Q: A tryptophan sits in a loop of the target, just ahead of a strand bearing neighbouring tyrosines. The protein is an N-6 DNA methylase from Enterococcus, possibly just one domain, and the binder is a nanobody.

Target: MSLEIENKTSGQFYTPYSISLLMAELTFHGQEKILQKQGWLGYYEPCCGSGSMIIAFAEVMKRNKYNYQKQLYVLCEDIDENCLLMTYIQLSLMGIDAICKVKNSLTLTEYSTWSTPVHHIYRKK

Starting nanobody: QVQLQESGGGLVQPGGSLRLSCAASGTPFWIGGMGWYRQAPGKERELVASIINGIRTKYAESVEGRFTISRDNVKNTLYLQMNSLKPEDTAMYYCRDMLLDSWGQGTQVTVSS

Computed backbone of the complex, before any changes:
Amino acid sequence: MSLEIENKTSGQFYTPYSISLLMAELTFHGQEKILQKQGWLGYYEPCCGSGSMIIAFAEVMKRNKYNYQKQLYVLCEDIDENCLLMTYIQLSLMGIDAICKVKNSLTLTEYSTWSTPVHHIYRKK
Amino acid sequence: QVQLQESGGGLVQPGGSLRLSCAASGTPFWIGGMGWYRQAPGKERELVASIINGIRTKYAESVEGRFTISRDNVKNTLYLQMNSLKPEDTAMYYCRDMLLDSWGQGTQVTVSS
Repeated sequence: MSLEIENKTSGQFYTPYSISLLMAELTFHGQEKILQKQGWLGYYEPCCGSGSMIIAFAEVMKRNKYNYQKQLYVLCEDIDENCLLMTYIQLSLMGIDAICKVKNSLTLTEYSTWSTPVHHIYRKK
Repeated sequence: QVQLQESGGGLVQPGGSLRLSCAASGTPFWIGGMGWYRQAPGKERELVASIINGIRTKYAESVEGRFTISRDNVKNTLYLQMNSLKPEDTAMYYCRDMLLDSWGQGTQVTVSS
């Protein structure tokens, strides 16, 4: 994975979430017009790790007065079951509509799928 | 209906360059992932390059430094700039929208000595 957000170094400790927020701001700025036009955004994360990029994006949506619980749909994947389940728990507690898969993104082999509670309630359009 | 249409393939000499394009139609641009995959005769389809959320890129080791993936949000078009092409880059190249799990029909790239 070219962006190794979950690498545990001292440098990561200084800036991991602030970098996640910066990247989320840049991503959101390019997509806000789409959000305004269709009312929702899909967000794909093929190596979710701790989920920090998704969490930061939801925070940026909230800061810009959007409801990420109803307007954000997430598909995330990770080959590491522990990382994927930690992300799943965090997204579930935040009320994010997500499908989380333990999956090898290179071979496309899918091992398991976990849907957050909100996904069951607010079906993806 | 989402449709992905690749173009820009062809026959090129080793060391040459090609630029592949993938036009997406029928769907608004979403925050997601797009990628280029390739399949050579008798081999499995493999990821060549991906771009996530418009800015996060990843490349297969065999193409890193030679290929560049990019996306034009205004045209809703994914690009693959392929430089320093080698015979082993010969394959059918496919565009994929990872959020929708949609594939194009493919464009042939042939690098012939």

What kind of evidence is there?

A: Every structure and binding effect here is predicted; none of these binders has been made or tested. Numbering runs sequentially along each chain, without an antibody scheme. Each mutant is compared with the baseline, the best design so far.

Q: The starting nanobody has no reliable placement on the target, so its contacts are unknown. Is a version with p.Ile52Val + p.Asn53Asp + p.Arg56Gln, all in CDR2, a better binder?

A: No, it's predicted to be poorer. It also lacks a reliable placement, so no contacts explain the drop.

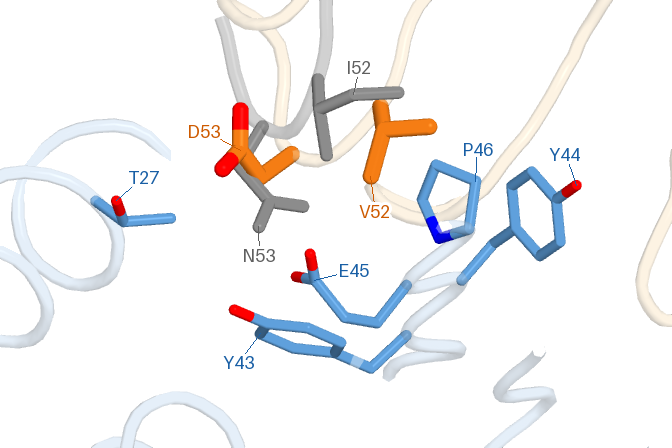
Binder changes p.Ile52Val + p.Asn53Asp near target Tyr43 to Pro46, with old side chains gray, new ones orange and target residues blue. Only one of the repeated predictions is pictured each time, with dashes for its possible hydrogen bonds; the description keeps to bonds found in a majority of the models.

Q: Is p.Ile52Phe + p.Asn53Leu + p.Lys58Asn, in the same loop, expected to increase affinity?

A: No, a decrease is expected. With its position still uncertain, no single change can be blamed.

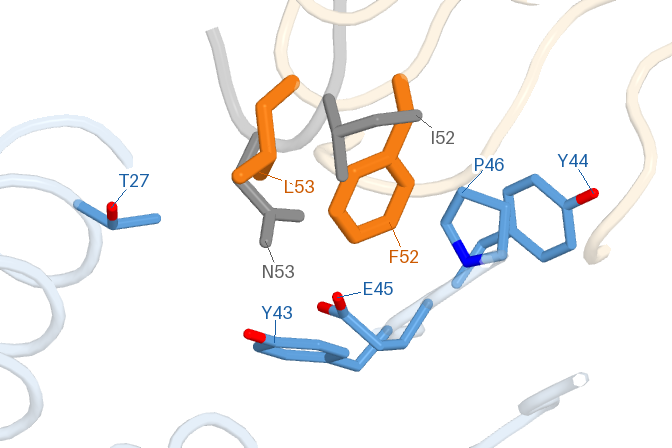
Binder changes p.Ile52Phe + p.Asn53Leu near target Thr27 and Tyr43 to Pro46.

Q: Would p.Asn53Tyr alone tighten or loosen the grip?

A: Loosen it, by prediction. Neither version docks convincingly, so the reason is unclear.

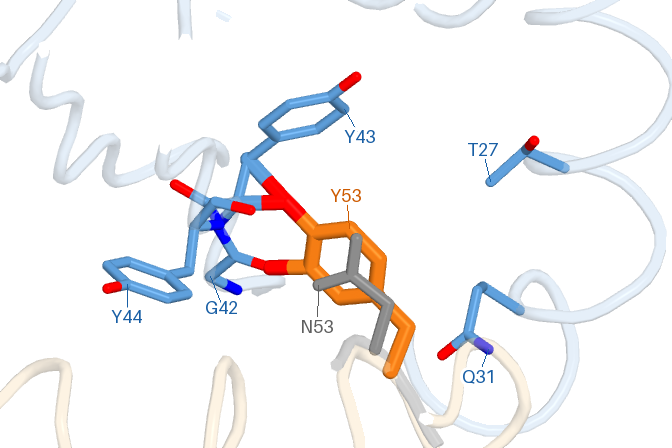
Binder change p.Asn53Tyr, the two versions overlaid, near target Gln31, Tyr43 and Tyr44.

Q: Ile31, in CDR1, has no known partner either. Is the p.Ile31Asn version a better binder?

A: Yes, it's predicted to be far better, and it becomes the baseline. The nanobody now has a defined position, with Asn31 resting against target Ile34 and Leu41 and hydrogen-bonding to the backbone of target Gly42. Isoleucine's side chain cannot make that bond, so the amide probably anchors the loop to the strand.

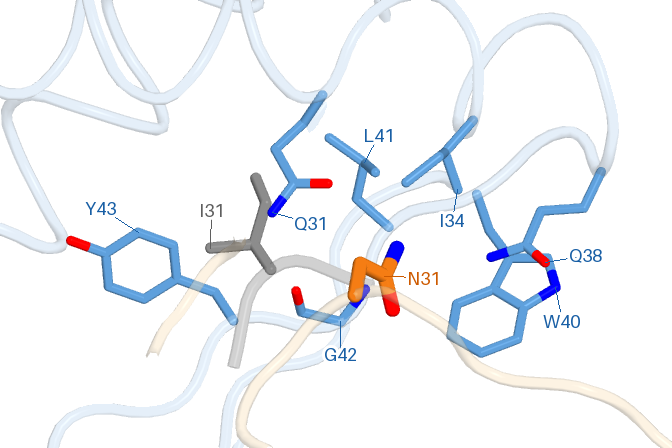
Binder change p.Ile31Asn near target Ile34, Leu41 and Gly42.

Q: In this baseline, Phe29 lies against target Trp40, Gly33 grazes target Tyr44, and Ile55 of CDR2 meets target Leu26 and Thr27. Is p.Phe29Met + p.Gly33Glu + p.Ile55Asp expected to increase affinity?

A: No, a large decrease is expected, and the defined placement is lost. Acids replacing a tiny residue and a hydrophobic contact could be costly, but the effects cannot be separated.

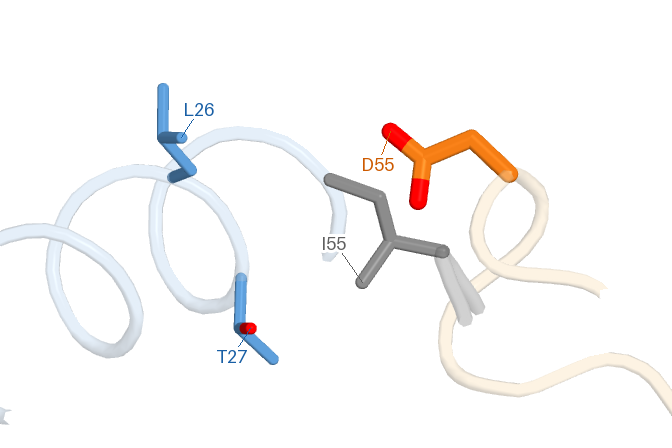
Binder change p.Ile55Asp, overlaid on the baseline complex, near target Leu26 and Thr27.

Q: Asn53 now touches target Tyr43, and hydrogen-bonds through its backbone to target Gln31 and through its side chain to the backbone of target Tyr44. Would p.Asn53Tyr tighten or loosen the grip here?

A: The prediction is a much looser grip, with no dependable docking. A bulky ring probably fits poorly where the short amide meets the strand.

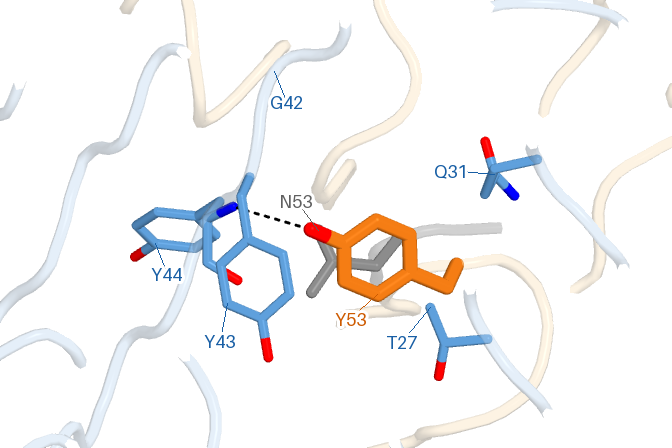
Binder change p.Asn53Tyr near target Gln31, Tyr43 and Tyr44.

Q: Gly32, in CDR1, shares a backbone-to-backbone hydrogen bond with target Gly42. Is the p.Gly32Leu version a better binder?

A: No, it's predicted to be far poorer, and it has no settled position. Such close backbone pairing may leave no room for a side chain, or need a shape that glycine adopts easily.

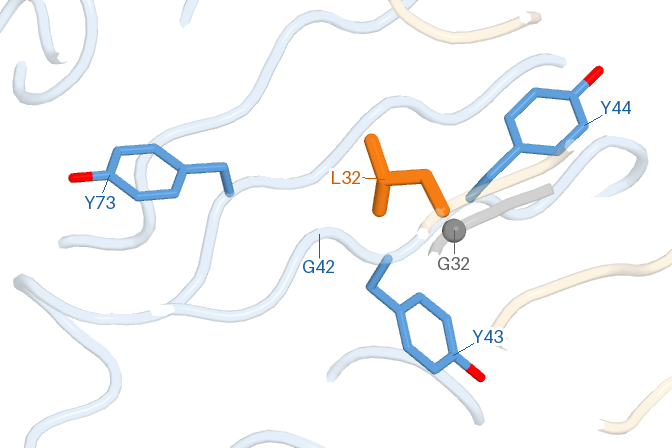
Binder change p.Gly32Leu near target Gly42, Tyr43, Tyr44 and Tyr73.

Q: Asp101, in CDR3, sits close to the like charge of target Glu110. Is p.Asp101Arg expected to increase affinity?

A: No, a decrease is expected. Arginine forms a salt bridge with Glu110 but also approaches target Lys101, apparently trading one repulsion for another. Binder Ile55 also loses contact with target Leu26.

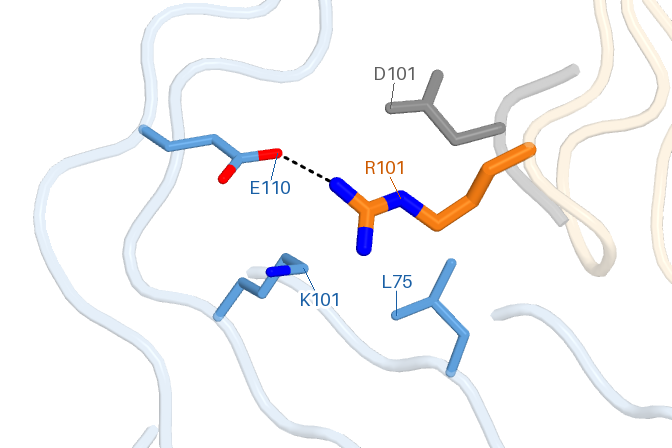
Binder change p.Asp101Arg near target Leu75, Lys101 and Glu110.

Q: Pro28 in CDR1 brushes target Gln38, Thr57 in CDR2 has no consistent partner, and Leu99 in CDR3 touches target Leu75. Would p.Pro28Thr + p.Thr57Ile + p.Leu99Phe tighten or loosen the grip?

A: Tighten it, in the model, and all three changes enter the baseline. Thr28 and Ile57 make no lasting contact, while Phe99 spreads across target Gly42, Tyr43, Tyr73, Val74 and Leu75. A broad ring suits that largely hydrophobic surface and is the likeliest contributor, though this mutant doesn't isolate it.

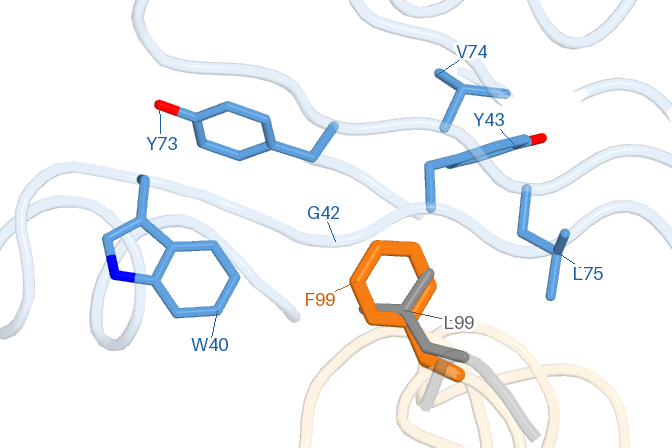
Binder change p.Leu99Phe near target Gly42, Tyr43 and Tyr73 to Leu75.

Q: Phe99 holds that patch, Phe29 still meets target Trp40, and Asn53 engages target Tyr43 and Tyr44. Is the p.Phe29His + p.Asn53Thr + p.Phe99Asp version a better binder?

A: No, it's predicted to be far poorer and cannot be placed with confidence. A charge on the hydrophobic patch and the loss of the Asn53 amide are both plausible causes.

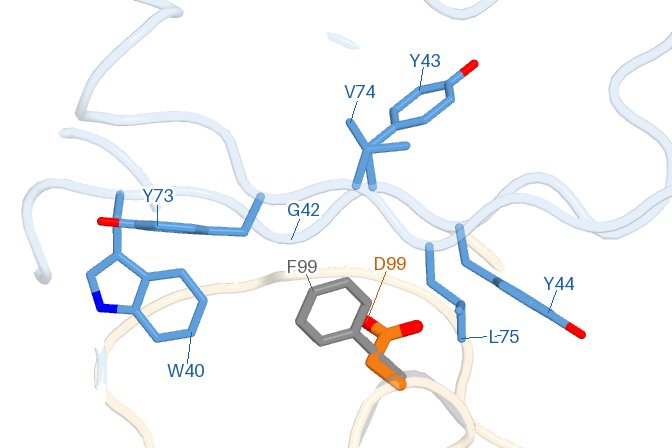
Binder change p.Phe99Asp, overlaid on the baseline complex, near target Tyr43 and Tyr73 to Leu75.

Q: Phe29 leans on target Trp40, while Met34 in CDR1 and Lys58 in CDR2 have no regular partners. Is p.Phe29Gly + p.Met34Val + p.Lys58Asn expected to increase affinity?

A: Yes, an increase is expected, and this becomes the baseline. None of the new residues touches the target consistently, so contacts don't explain the gain. The ring at 29 is dispensable, at least in this combination.

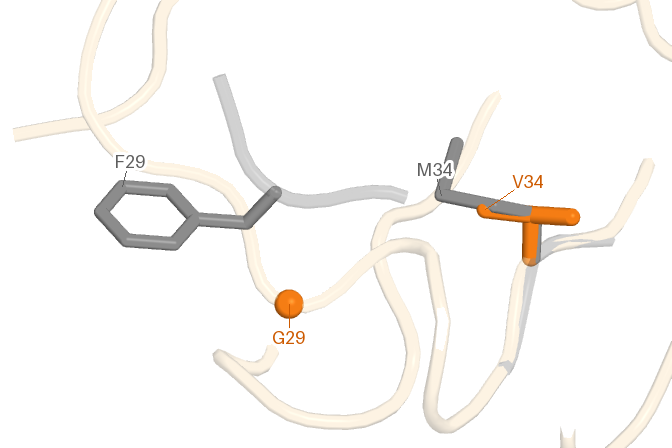
Binder changes p.Phe29Gly + p.Met34Val, the two versions overlaid, with no target residue close enough to draw.

Q: Arg56, in CDR2, forms a salt bridge with target Glu45. Would p.Arg56Asn tighten or loosen the grip?

A: Loosen it, as modelled. Asn56 finds no stable partner, and the backbone of binder Asn31 loses a hydrogen bond to target Gln31. Reaching the glutamate probably takes a long, positive side chain.

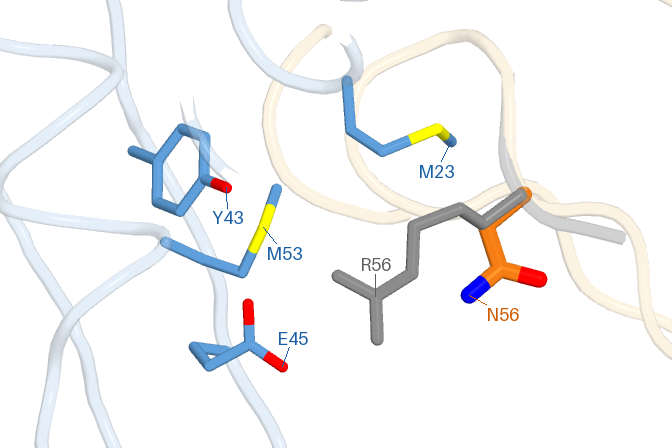
Binder change p.Arg56Asn near target Met23, Tyr43, Glu45 and Met53.

Q: Asn53 still touches target Tyr43 and hydrogen-bonds to target Gln31 and Tyr44. On the present baseline, is the p.Asn53Tyr version a better binder?

A: No, it's predicted to be far poorer. Tyr53 contacts target Thr27 and Tyr43 and bonds to the Tyr44 backbone, but the bond to Gln31 is gone. Binder Ile52 gains target Pro46 while Ile55 loses target Leu26, suggesting that the ring displaces the loop.

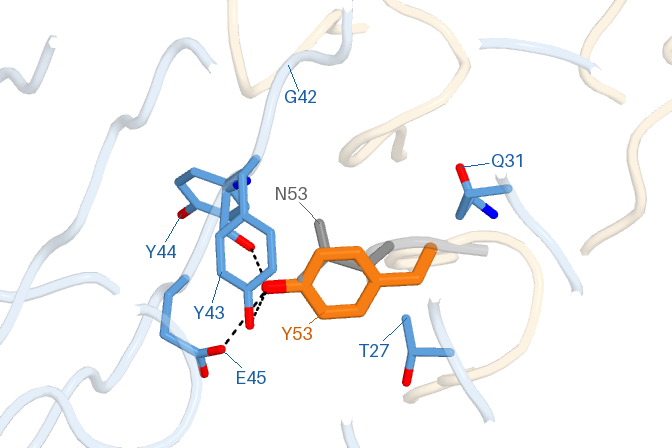
Binder change p.Asn53Tyr near target Thr27, Gln31, Tyr43 and Tyr44.

Q: Phe99 covers target Gly42, Tyr43 and Tyr73 to Leu75. Is p.Phe99Trp expected to increase affinity?

A: No, about the same affinity is expected, so Phe99 stays. Tryptophan adds target Trp40 and Tyr44 and hydrogen-bonds to the backbones of Tyr43 and Tyr73, but leaves Val74 and Leu75. The gains and losses may cancel.

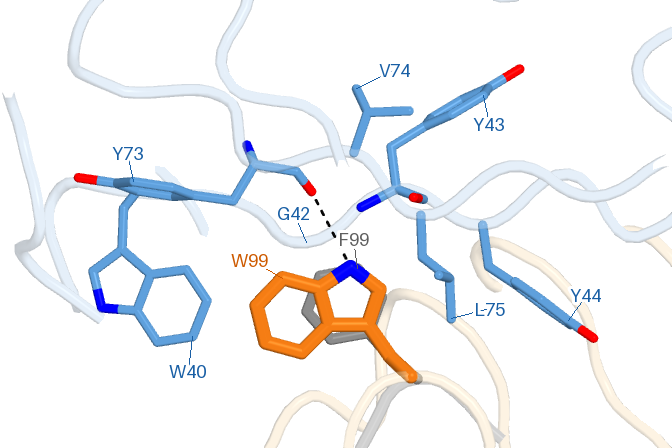
Binder change p.Phe99Trp near target Trp40, Tyr43, Tyr44 and Tyr73 to Leu75.

Q: With Asn53 bonded to target Gln31 and Tyr44, Arg56 paired with target Glu45 and Phe99 on its patch, would p.Asn53Ser + p.Arg56Met + p.Phe99Trp tighten or loosen the grip?

A: It's predicted to loosen it greatly, leaving no trustworthy placement. Since p.Phe99Trp alone is neutral, suspicion falls on the CDR2 changes, which remove the amide and the positive charge together.

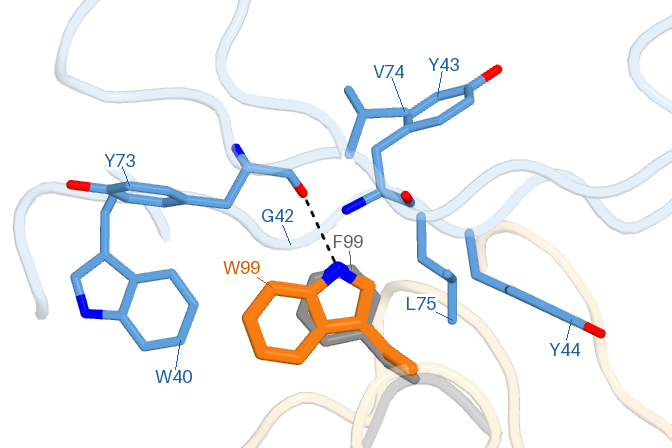
Binder change p.Phe99Trp near target Gly42 to Tyr44 and Tyr73 to Leu75.

Q: Arg96, in CDR3, touches target Leu108 and sits near the like charge of target Lys103. Is the p.Arg96Trp version a better binder?

A: Yes, it's predicted to be better, and it becomes the baseline. Trp96 lies against target Tyr44 and Leu75, probably helping through both hydrophobic contact and relief of the repulsion. Other binder contacts shift: Met98 trades target Tyr44 for Gly42, Phe99 leaves Gly42 and Tyr43, Asn31 nestles against Gln31, and Ile52 reaches Pro46.

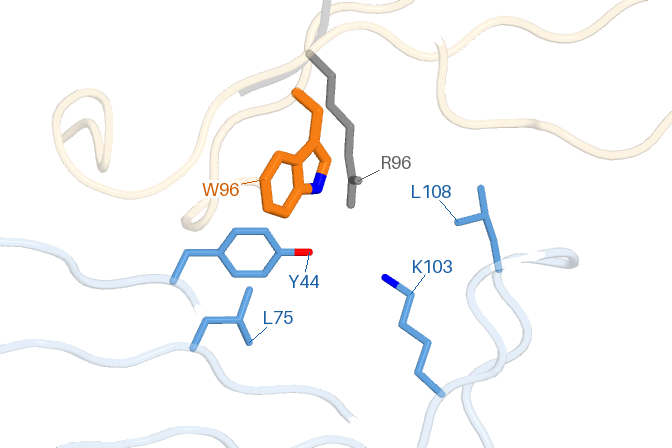
Binder change p.Arg96Trp near target Tyr44, Leu75, Lys103 and Leu108.

Q: Ile52, in CDR2, now rests on target Tyr44 and Pro46. Is p.Ile52Phe expected to increase affinity?

A: No, a decrease is expected. The ring keeps the same partners, but the backbones of binder Asn31 and Asn53 both lose their hydrogen bonds to target Gln31. The extra bulk may nudge the loops out of position.

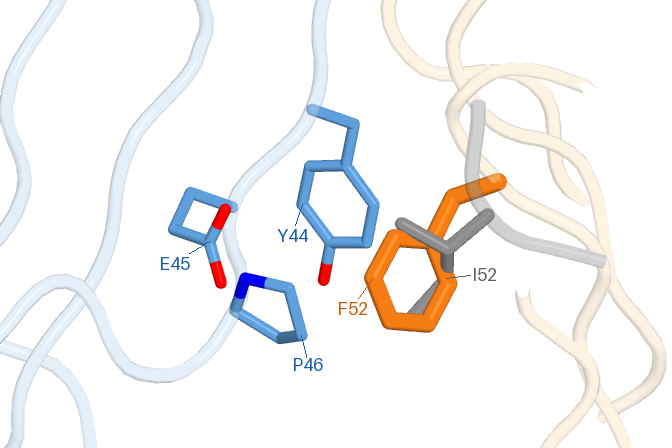
Binder change p.Ile52Phe near target Tyr44, Glu45 and Pro46.

Q: Which design is best overall?

A: The one carrying p.Pro28Thr + p.Phe29Gly + p.Ile31Asn + p.Met34Val + p.Thr57Ile + p.Lys58Asn + p.Arg96Trp + p.Leu99Phe. It is predicted to bind far better than the start, with a confidently modelled interface.

Its sequence: QVQLQESGGGLVQPGGSLRLSCAASGTTGWNGGVGWYRQAPGKERELVASIINGIRINYAESVEGRFTISRDNVKNTLYLQMNSLKPEDTAMYYCWDMFLDSWGQGTQVTVSS

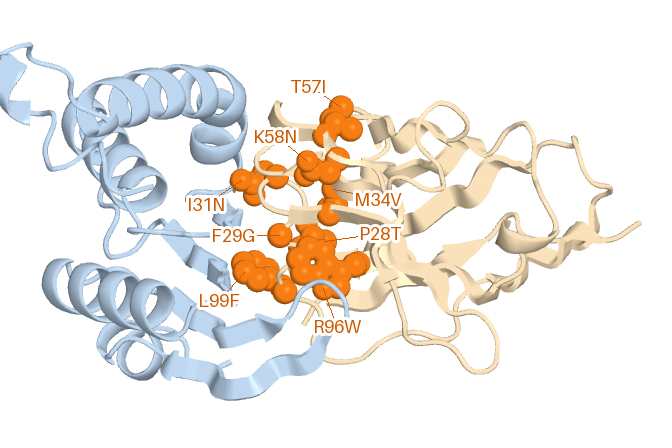
The whole final complex, target pale blue and binder pale orange, with side chains that differ from the start as orange spheres.

Q: What does this target want from a binder?

A: The predictions favor small polar residues along the target strand from Leu41 to Glu45. Binder Asn31 bonds to the Gly42 backbone and Asn53 to the Tyr44 backbone, and both engage Gln31 in the nearby helix. Position 32 is best left as glycine, while a long, positive Arg56 pairs with target Glu45.

Around those bonds, they favor hydrophobic cover: Ile52 on target Tyr44 and Pro46, Trp96 on Tyr44 and Leu75, Met98 on Gly42, Tyr43, Val74 and Leu75, and an aromatic residue at 99, where phenylalanine ends up on Trp40 and Tyr73. Binder Thr27 also meets Trp40, and framework residues Tyr37, Glu44 and Arg45 lie against target Thr107 or Leu108, though none of these, nor Met98, is varied here.

The predictions disfavor added bulk at binder positions 32, 52 and 53, loss of the charge at 56, and arginine at 96 or 101, close to target lysines. Acids at 33, 55 and 99 look risky too, though they appear only alongside other changes.